# Side-chain swaps in a minibinder against a bacterial hemerythrin domain-containing protein

Target, hemerythrin domain-containing protein: MPTKTPSKNVPANSSRSNSAPDAIELLESDHREVEALFEKFESARNDATKRKIAEDVCNALAVHAQVEEEIFYPACREAGVDSDLMNEAAVEHASAKELIAQILGGSGDEMWEAKVIVLSEQIEHHVEEEEGEMFVKARKAGLDSAKLGQRMAARKAELQASVATSPSKPAASPRATKAK

Starting binder: QSSSAIIRAIVQAFIQAIIEFMEYIMKERKKNGGDPDEDRRRIKEFAKEVLREFFRAYREYRRAAQ

Folding the sequences together gives this model.
């Protein structure tokens, strides 16, 4: 009997036959990463550390949203998943992108921390809507696909590399490599 | 199409207005020796309520327009 899908807190795939995440597992993993970054932001005490975490989470969100818009949402629409869900998600993405642009472009802005707090609340709402409804319907439509996940992972890796080498703007990631 | 673009523009303006309002609040609290953890908590509560109400109204608008 099929009893479960892997979750973030399961020791996923280290010795199992299926080691690559499917499309929805990839997105859920991104959501957990972003949530962890927001938690680190809230517990950090000095501004330099907070700014670095803020840049990391903004870049992760920009990459995540673009993979969804380019690959996942079109696949959902093609499979007949409610277009209203993708339409609402697109509005939420537009709102988040505006905050992200202000956070990354206004590093001398004294309200940057407040903007990160507002972004975190908006992302919480967005994740709840996706995981509570869109992803449930997407799984029923067969979009928990390893093949789709491979396309999305490849695109994510390309976008992450592009962020690291952004041409001139300080919007580029501050090299969150310090964590490891 | 044009109504979707207008809604996106309104969302952007609303976010900007929220940020500017919170900028004033945080400056006043810092000037008065306010507690940074309390400032963060109030900002989170404000952002949560305002964003939740906005997207709730947007969903109702979209469903009624179908």
């Amino acid at each position: 009997m099929p009893t479960k899908t892997p979750s973030k807190n399961v020791p996923a795939n280290s010795s199992r036959s299926n080691s690559a995440p499917d499309a929805i597992e990839l997105l859920e993993s991104d959501h957990r990463e972003v949530e962890a970054l927001f938690e680190k932001f809230e517990s950090a005490r000095n501004d330099a550390t907070k700014r670095k975490i803020a840049e990391d989470v903004c870049n992760a969100l920009a990459v995540h949203a673009q993979v969804e818009e380019e690959i996942f949402y079109p696949a959902c629409r093609e499979a007949g998943v409610d277009s209203d869900l993708m339409n609402e998600a697109a509005v939420e993405h537009a709102s988040a992108k505006e905050l992200i642009a202000q956070i990354l472009g206004g590093s001398g802005d004294e309200m940057w921390e407040a903007k990160v707090i507002v972004l975190s609340e908006q992302i919480e709402h967005h994740v709840e809507e996706e995981e509570g409804e869109m992803f449930v319907k997407a799984r029923k439509a067969g979009l928990d696909s390893a093949k789709l996940g491979q396309r999305m992972a490849a695109r994510k890796a390309e976008l992450q590399a592009s962020v690291a080498t952004s041409p001139s703007k300080p919007a580029a990631s501050p090299r969150a490599t310090k964590a490891k | 199409q044009s109504s979707s673009a207008i809604i996106r523009a309104i969302v952007q303006a609303f976010i900007q207005a929220i940020i500017e309002f919170m900028e004033y609040i945080m400056k006043e609290r810092k000037k008065n020796g306010g507690d940074p953890d309390e400032d963060r908590r109030r900002i989170k509560e404000f952002a949560k309520e305002v964003l939740r109400e906005f997207f709730r109204a947007y969903r109702e608008y979209r469903r009624a327009a179908q």

All structures and outcomes here are computed predictions, not experimental measurements.

## Round 1

The binder receives Ile19Met/Glu23Asp/Ala47Ser. The original residues touch the target's Leu99, Met111 and Val118/Glu121, respectively. The predicted hold on the target is looser. No reliable pose emerges, so neither new contacts nor individual effects can be assigned.

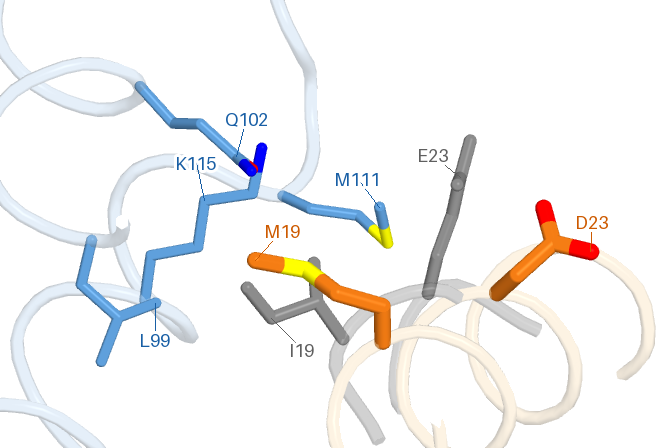
Ile19Met and Glu23Asp near Leu99, Gln102, Met111 and Lys115, with old side chains gray, new ones orange and target residues blue. Dashes in these pictures mark polar contacts in a single prediction; the description keeps to bonds found in a majority of the models.

## Round 2

Arg62Glu reverses a charge on the binder's second helix, at a residue without a persistent target contact. The variant is predicted to bind about as well as the incumbent, the best design so far, which stays. Glu62 also finds no partner, although the pose shifts and the binder's Phe55 reaches the target's Val91.

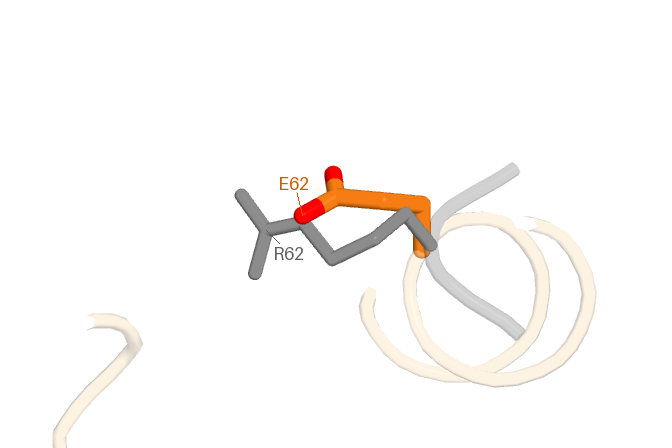
Arg62Glu, with the old binder overlaid on the new pose and no target residue close enough to draw.

## Round 3

In Met26Tyr/Phe55Asp/Gln66Arg, the outgoing Met26 lies against the target's Met111, Phe55 meets Glu92 and His125, and Gln66 grazes Asp84. The computed outcome is negative for binding, and the model cannot place the binder with confidence. Asp55 might be repelled by Glu92, but the swaps cannot be separated.

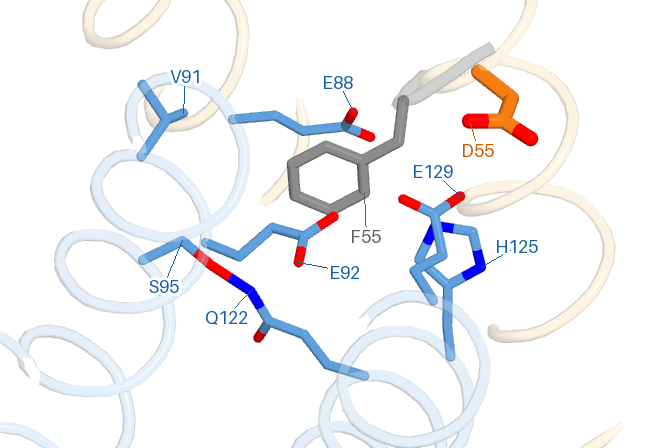
Phe55Asp with target residues including Glu88, Glu92 and His125.

## Round 4

Met22Ile alters a first-helix residue resting on the target's Met111 and Val118. The modelled association is far stronger, and the variant becomes the incumbent. Ile22 touches Met111, Ala114 and Lys115, while the binder's Phe14, Ile15 and Ile19 gain contacts with Ser95, Glu98 and Met111, respectively. A shorter, branched side chain may let the whole helix settle more closely.

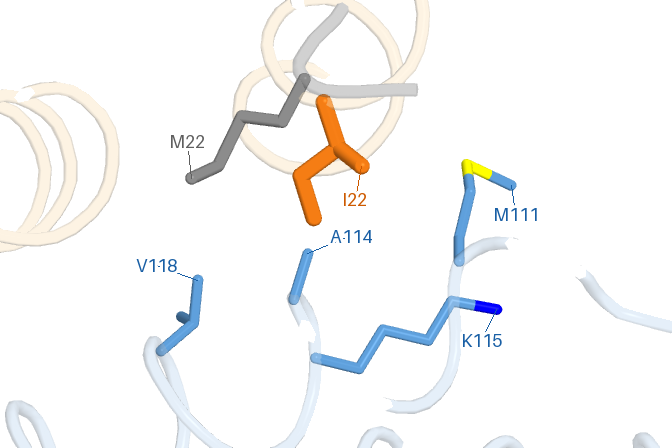
Met22Ile beside the target's Met111, Ala114, Lys115 and Val118.

## Round 5

Ile15Val removes one carbon from a side chain contacting the target's Glu98 and Leu99. This binder is predicted to stick far worse than the incumbent. Val15 touches Ser95 and Glu98 but no longer Leu99, suggesting that the reach to this hydrophobic partner matters.

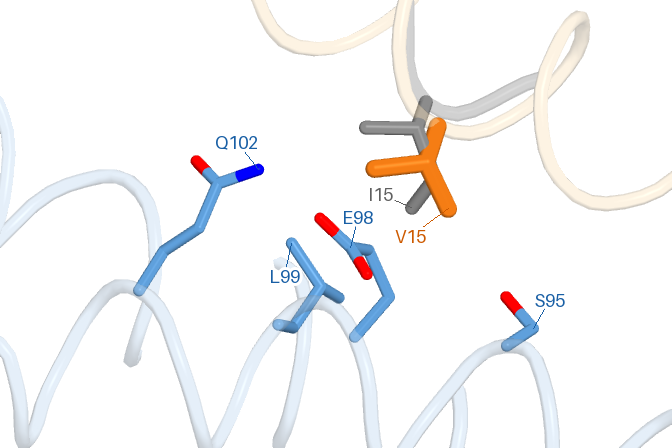
Ile15Val beside the target's Ser95, Glu98, Leu99 and Gln102.

## Round 6

Phe55His exchanges the ring lying against the target's Glu88, Glu92 and His125. The variant appears in the model to be a stronger binder and is carried forward. His55 keeps those neighbors and adds a hydrogen bond to Glu92, while the binder's Phe14 reaches Gln122. A ring capable of hydrogen bonding probably suits this polar patch better than a hydrocarbon one.

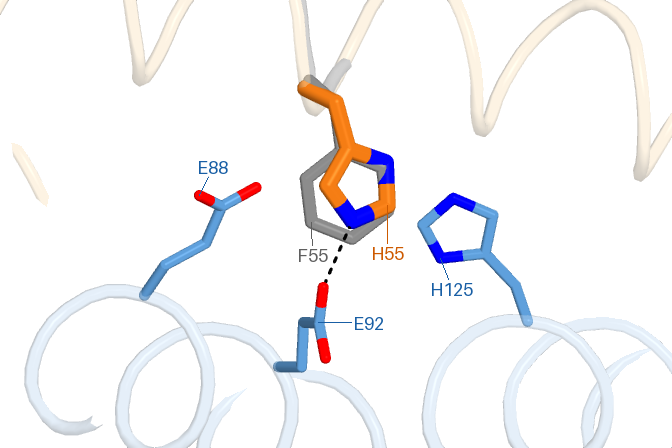
Phe55His among the target's Glu88, Glu92 and His125.

## Round 7

Ser3Met/Lys44Arg/Arg52Lys changes two residues without steady target contacts, along with Lys44, which forms a salt bridge with the target's Glu42 and leans on Ile117 and Glu121. The predicted hold is tighter, and all three swaps enter the incumbent.

Met3 reaches Ala94, Arg44 adds a salt bridge to Glu121, and Lys52 remains unengaged. Arginine's broad charged group plausibly serves both glutamates, but its contribution is not isolated.

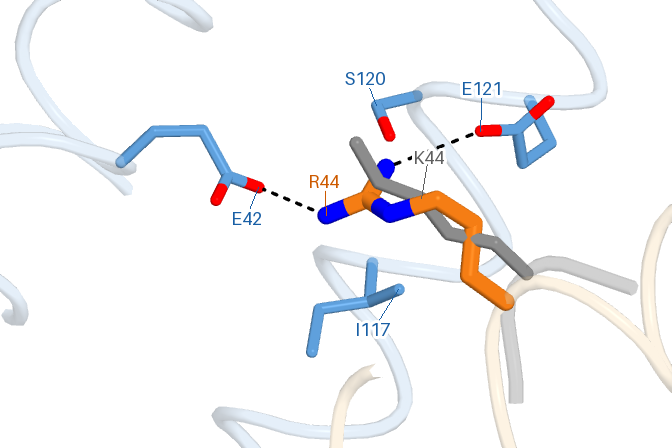
Lys44Arg with the target's Glu42, Ile117, Ser120 and Glu121.

## Round 8

Tyr58Phe removes the hydroxyl from a ring resting on the target's Glu88 and Val91. The variant is predicted to be a far worse binder than the incumbent. Phe58 retains both contacts, while the binder's Arg62 moves its salt bridge from Glu88 to Asp84. The hydroxyl may suit these acidic surroundings, but the contacts do not explain so large a loss.

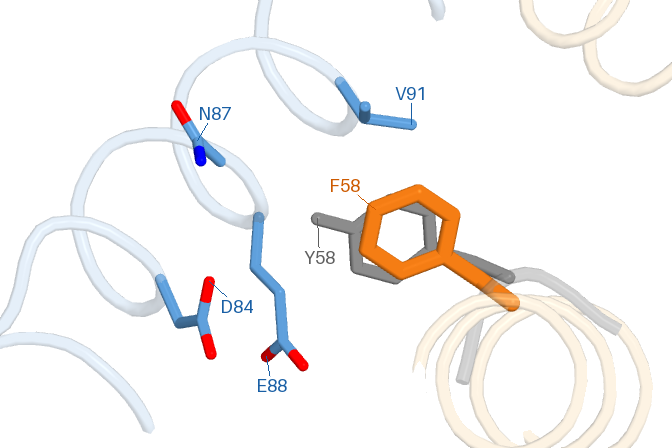
Tyr58Phe near the target's Asp84, Asn87, Glu88 and Val91.

## Round 9

In Val11Ala/Phe14Leu/Tyr58Phe, the outgoing Val11 touches the target's Ala94 and Ser95, Phe14 touches Ser95, and Tyr58 meets Glu88 and Val91. The computed outcome is strongly negative for binding.

Ala11 keeps its partners, Leu14 only brushes Val91, and Phe58 slides toward Asp84 and Asn87. The binder also loses the hydrogen bond from His55 to His125 and the salt bridge from Arg59 to Glu88. Given round 8, Tyr58Phe alone could account for the decline.

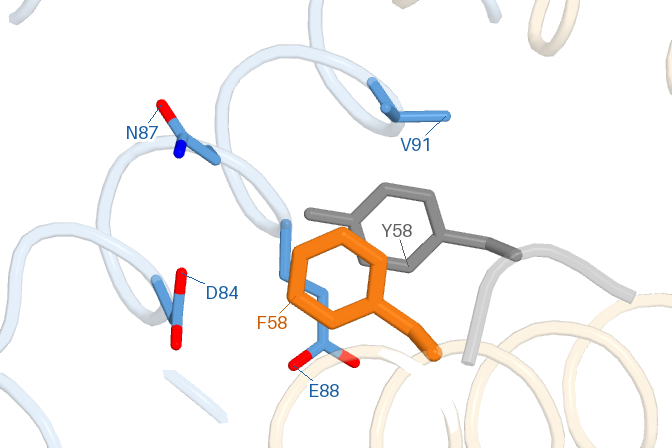
Tyr58Phe with Asp84, Asn87, Glu88 and Val91 of the target.

## Round 10

Val11Ala/Met26Leu/His55Met alters the binder's contacts with Ala94/Ser95, with Glu110/Met111, and with Glu92/His125, to which His55 is hydrogen bonded. The modelled association is far weaker than the incumbent's. Ala11 and Leu26 keep their partners, whereas Met55 lies against Glu88, Val91 and Glu92 without hydrogen bonding. That loss is a plausible cause, consistent with round 6, though the other swaps may contribute.

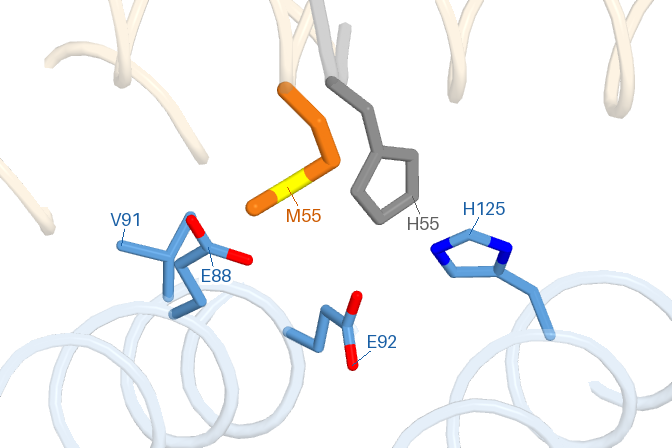
His55Met among the target's Glu88, Val91, Glu92 and His125.

## Round 11

Ile18Leu moves the branch point of a side chain touching the target's Val118. This binder is expected to stick less well than the incumbent. Leu18 still meets Val118, and the binder's Arg44 even gains a hydrogen bond to Ser120. The contacts leave the decline unexplained, though side-chain shape may matter.

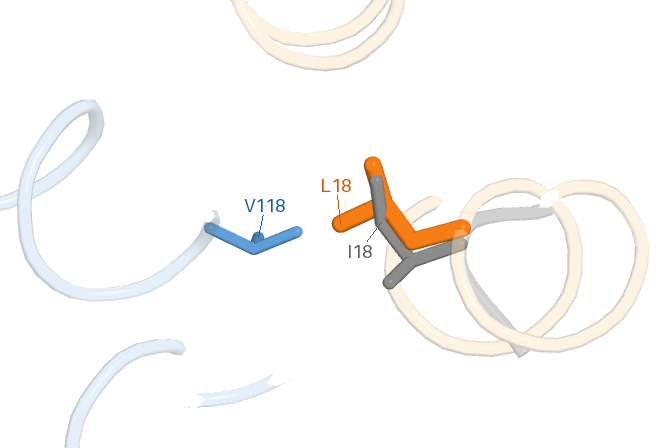
Ile18Leu beside the target's Val118.

## Round 12

In Met3Glu/Phe54Trp/Arg62Glu, the outgoing Met3 touches the target's Ala94, and Phe54 touches Val91 and Ser95. Arg62 now rests on Asp84 and forms a salt bridge with Glu88. In the model, the variant appears to be a weaker binder.

Glu3 loses Ala94, Trp54 trades Ser95 for Glu92, and Glu62 brings a like charge close to Asp84. The binder's Phe14 and His55 also lose packing against Ser95 and Glu92. Any of the swaps could be responsible, although Arg62Glu has little effect in the earlier design of round 2.

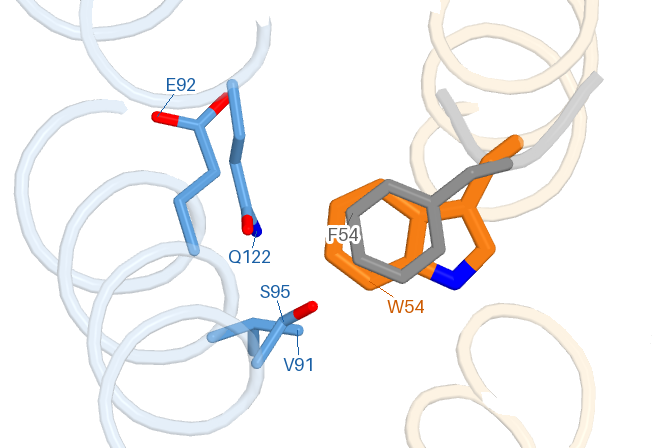
Phe54Trp near the target's Val91, Glu92, Ser95 and Gln122.

## Round 13

Arg62Leu removes the charge from the residue that touches the target's Asp84 and pairs with Glu88. The predicted hold is about unchanged, and the incumbent stays. Leu62 lies against Asn87 and Glu88, and the binder's Tyr58 gains a hydrogen bond to Glu92. The salt bridge seems dispensable, perhaps because neighboring contacts compensate.

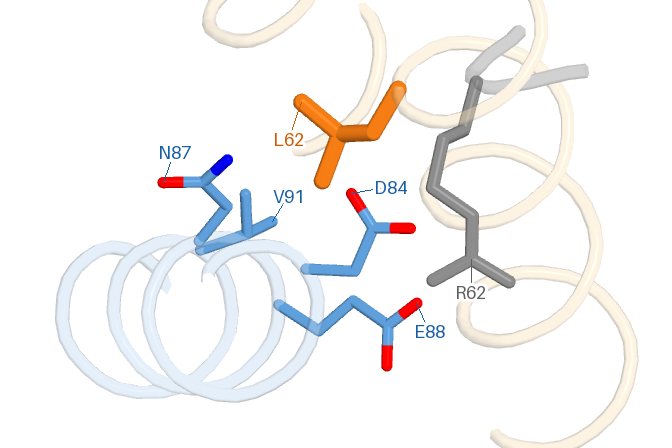
Arg62Leu near the target's Asp84, Asn87, Glu88 and Val91.

## Round 14

Ile10Ala shortens a first-helix residue with no lasting target contact. The variant is predicted to be a worse binder than the incumbent. Ala10 has no partner either, so the interface offers no explanation. Ile10 may instead support the binder's own fold.

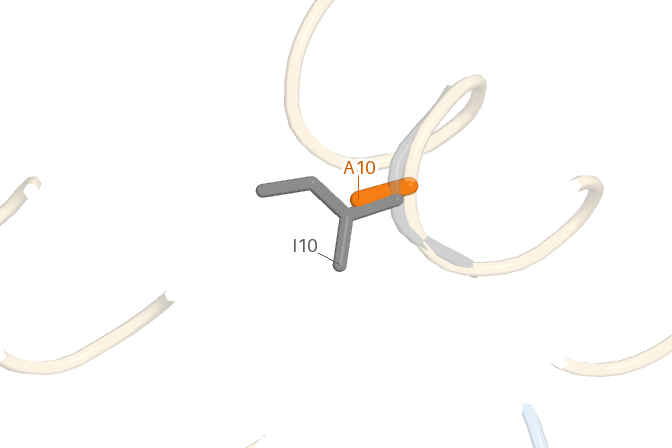
Ile10Ala, with no target residue near enough to be shown.

## Round 15

Leu51Ile reshapes a second-helix residue lying against the target's Glu121 and Gln122. The computed outcome is essentially flat for binding, and the swap is not kept. Ile51 retains both partners and adds His125, while the binder's His55 reaches Glu88. Either isomer seems to fit, and additional contacts need not bring a gain.

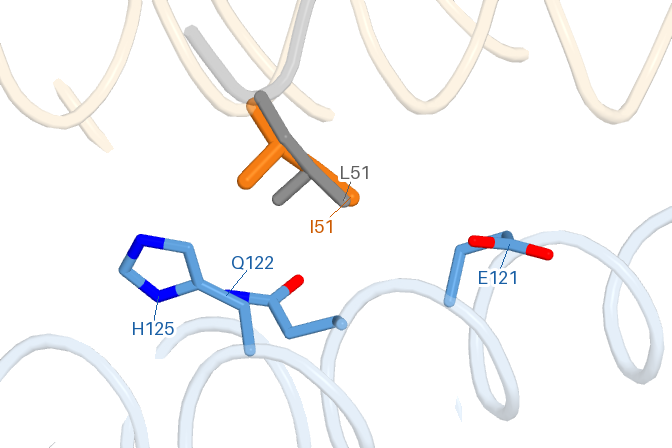
Leu51Ile beside the target's Glu121, Gln122 and His125.

## Round 16

Ile43Trp enlarges a side chain resting on the target's Ile117. The modelled association is far weaker than the incumbent's. Trp43 touches both Ala114 and Ile117, so lost contact is not the explanation. The bulky ring may crowd this patch or disturb the binder's helix packing.

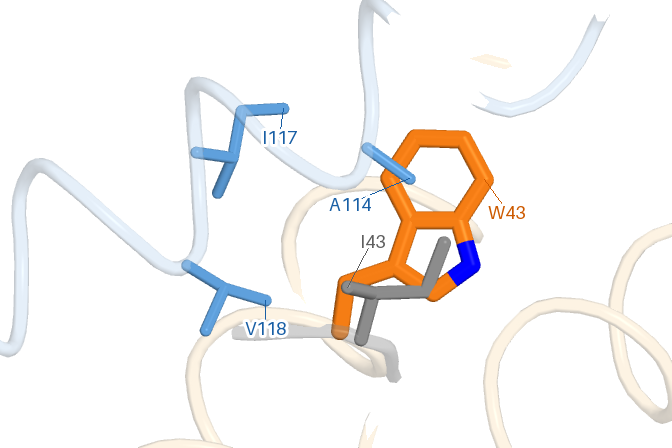
Ile43Trp beside the target's Ala114, Ile117 and Val118.

## Round 17

Arg44Leu replaces the residue that forms salt bridges with the target's Glu42 and Glu121 and leans on Ile117. This binder is predicted to stick far worse, and no dependable pose is found. Leucine cannot pair with either glutamate, whereas lysine and arginine both pair with Glu42, so positive charge here probably anchors the binder.

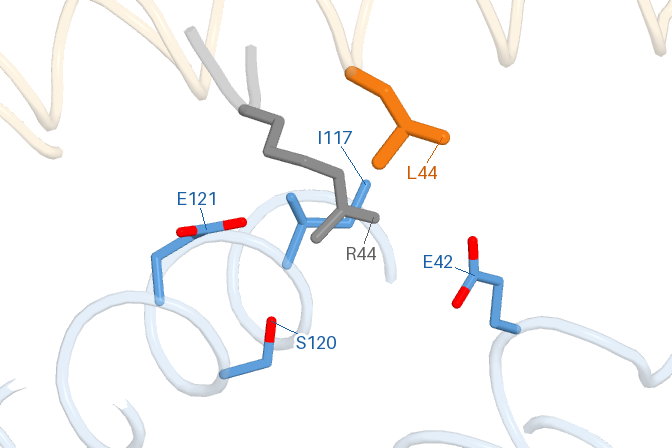
Arg44Leu with the target's Glu42, Ile117, Ser120 and Glu121.

## Final design and target preferences

The best design is the round 7 incumbent, carrying Ser3Met/Met22Ile/Lys44Arg/Arg52Lys/Phe55His. It has a confidently modelled interface and is predicted to bind far better than the starting binder.

Final binder: QSMSAIIRAIVQAFIQAIIEFIEYIMKERKKNGGDPDEDRRRIREFAKEVLKEFHRAYREYRRAAQ

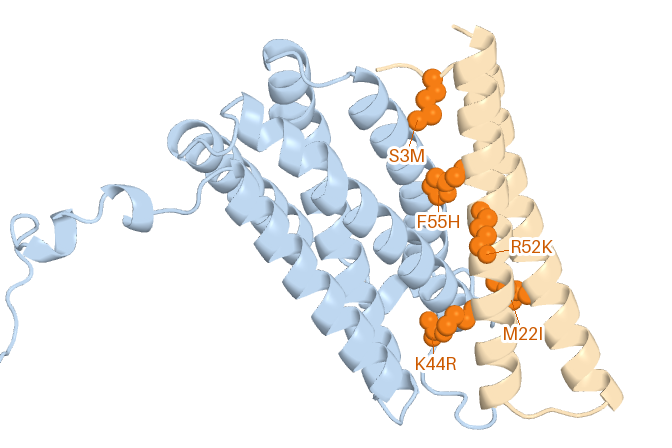
The final complex, with the target pale blue, the binder pale orange and side chains that differ from the start as orange spheres.

On the binder's first helix, the predictions favor hydrophobic side chains of a particular shape: Ile15 reaching the target's Leu99, Ile18 against Val118, and Ile22 against Met111 and Ala114. Ile10 is also preferred to alanine, despite making no steady target contact.

On the second helix, they favor Ile43 against the target's Ile117 and a positive residue at 44, where arginine spans Glu42 and Glu121. They also favor rings with polar groups: His55 hydrogen bonding to Glu92 and His125, and Tyr58 over Glu88 and Val91. Positions 51 and 62 are more tolerant, with isoleucine and leucine, respectively, making little difference.

The predictions argue most strongly against shortening the binder's Ile15, placing tryptophan at 43, removing the charge at 44, or losing the hydroxyl of Tyr58.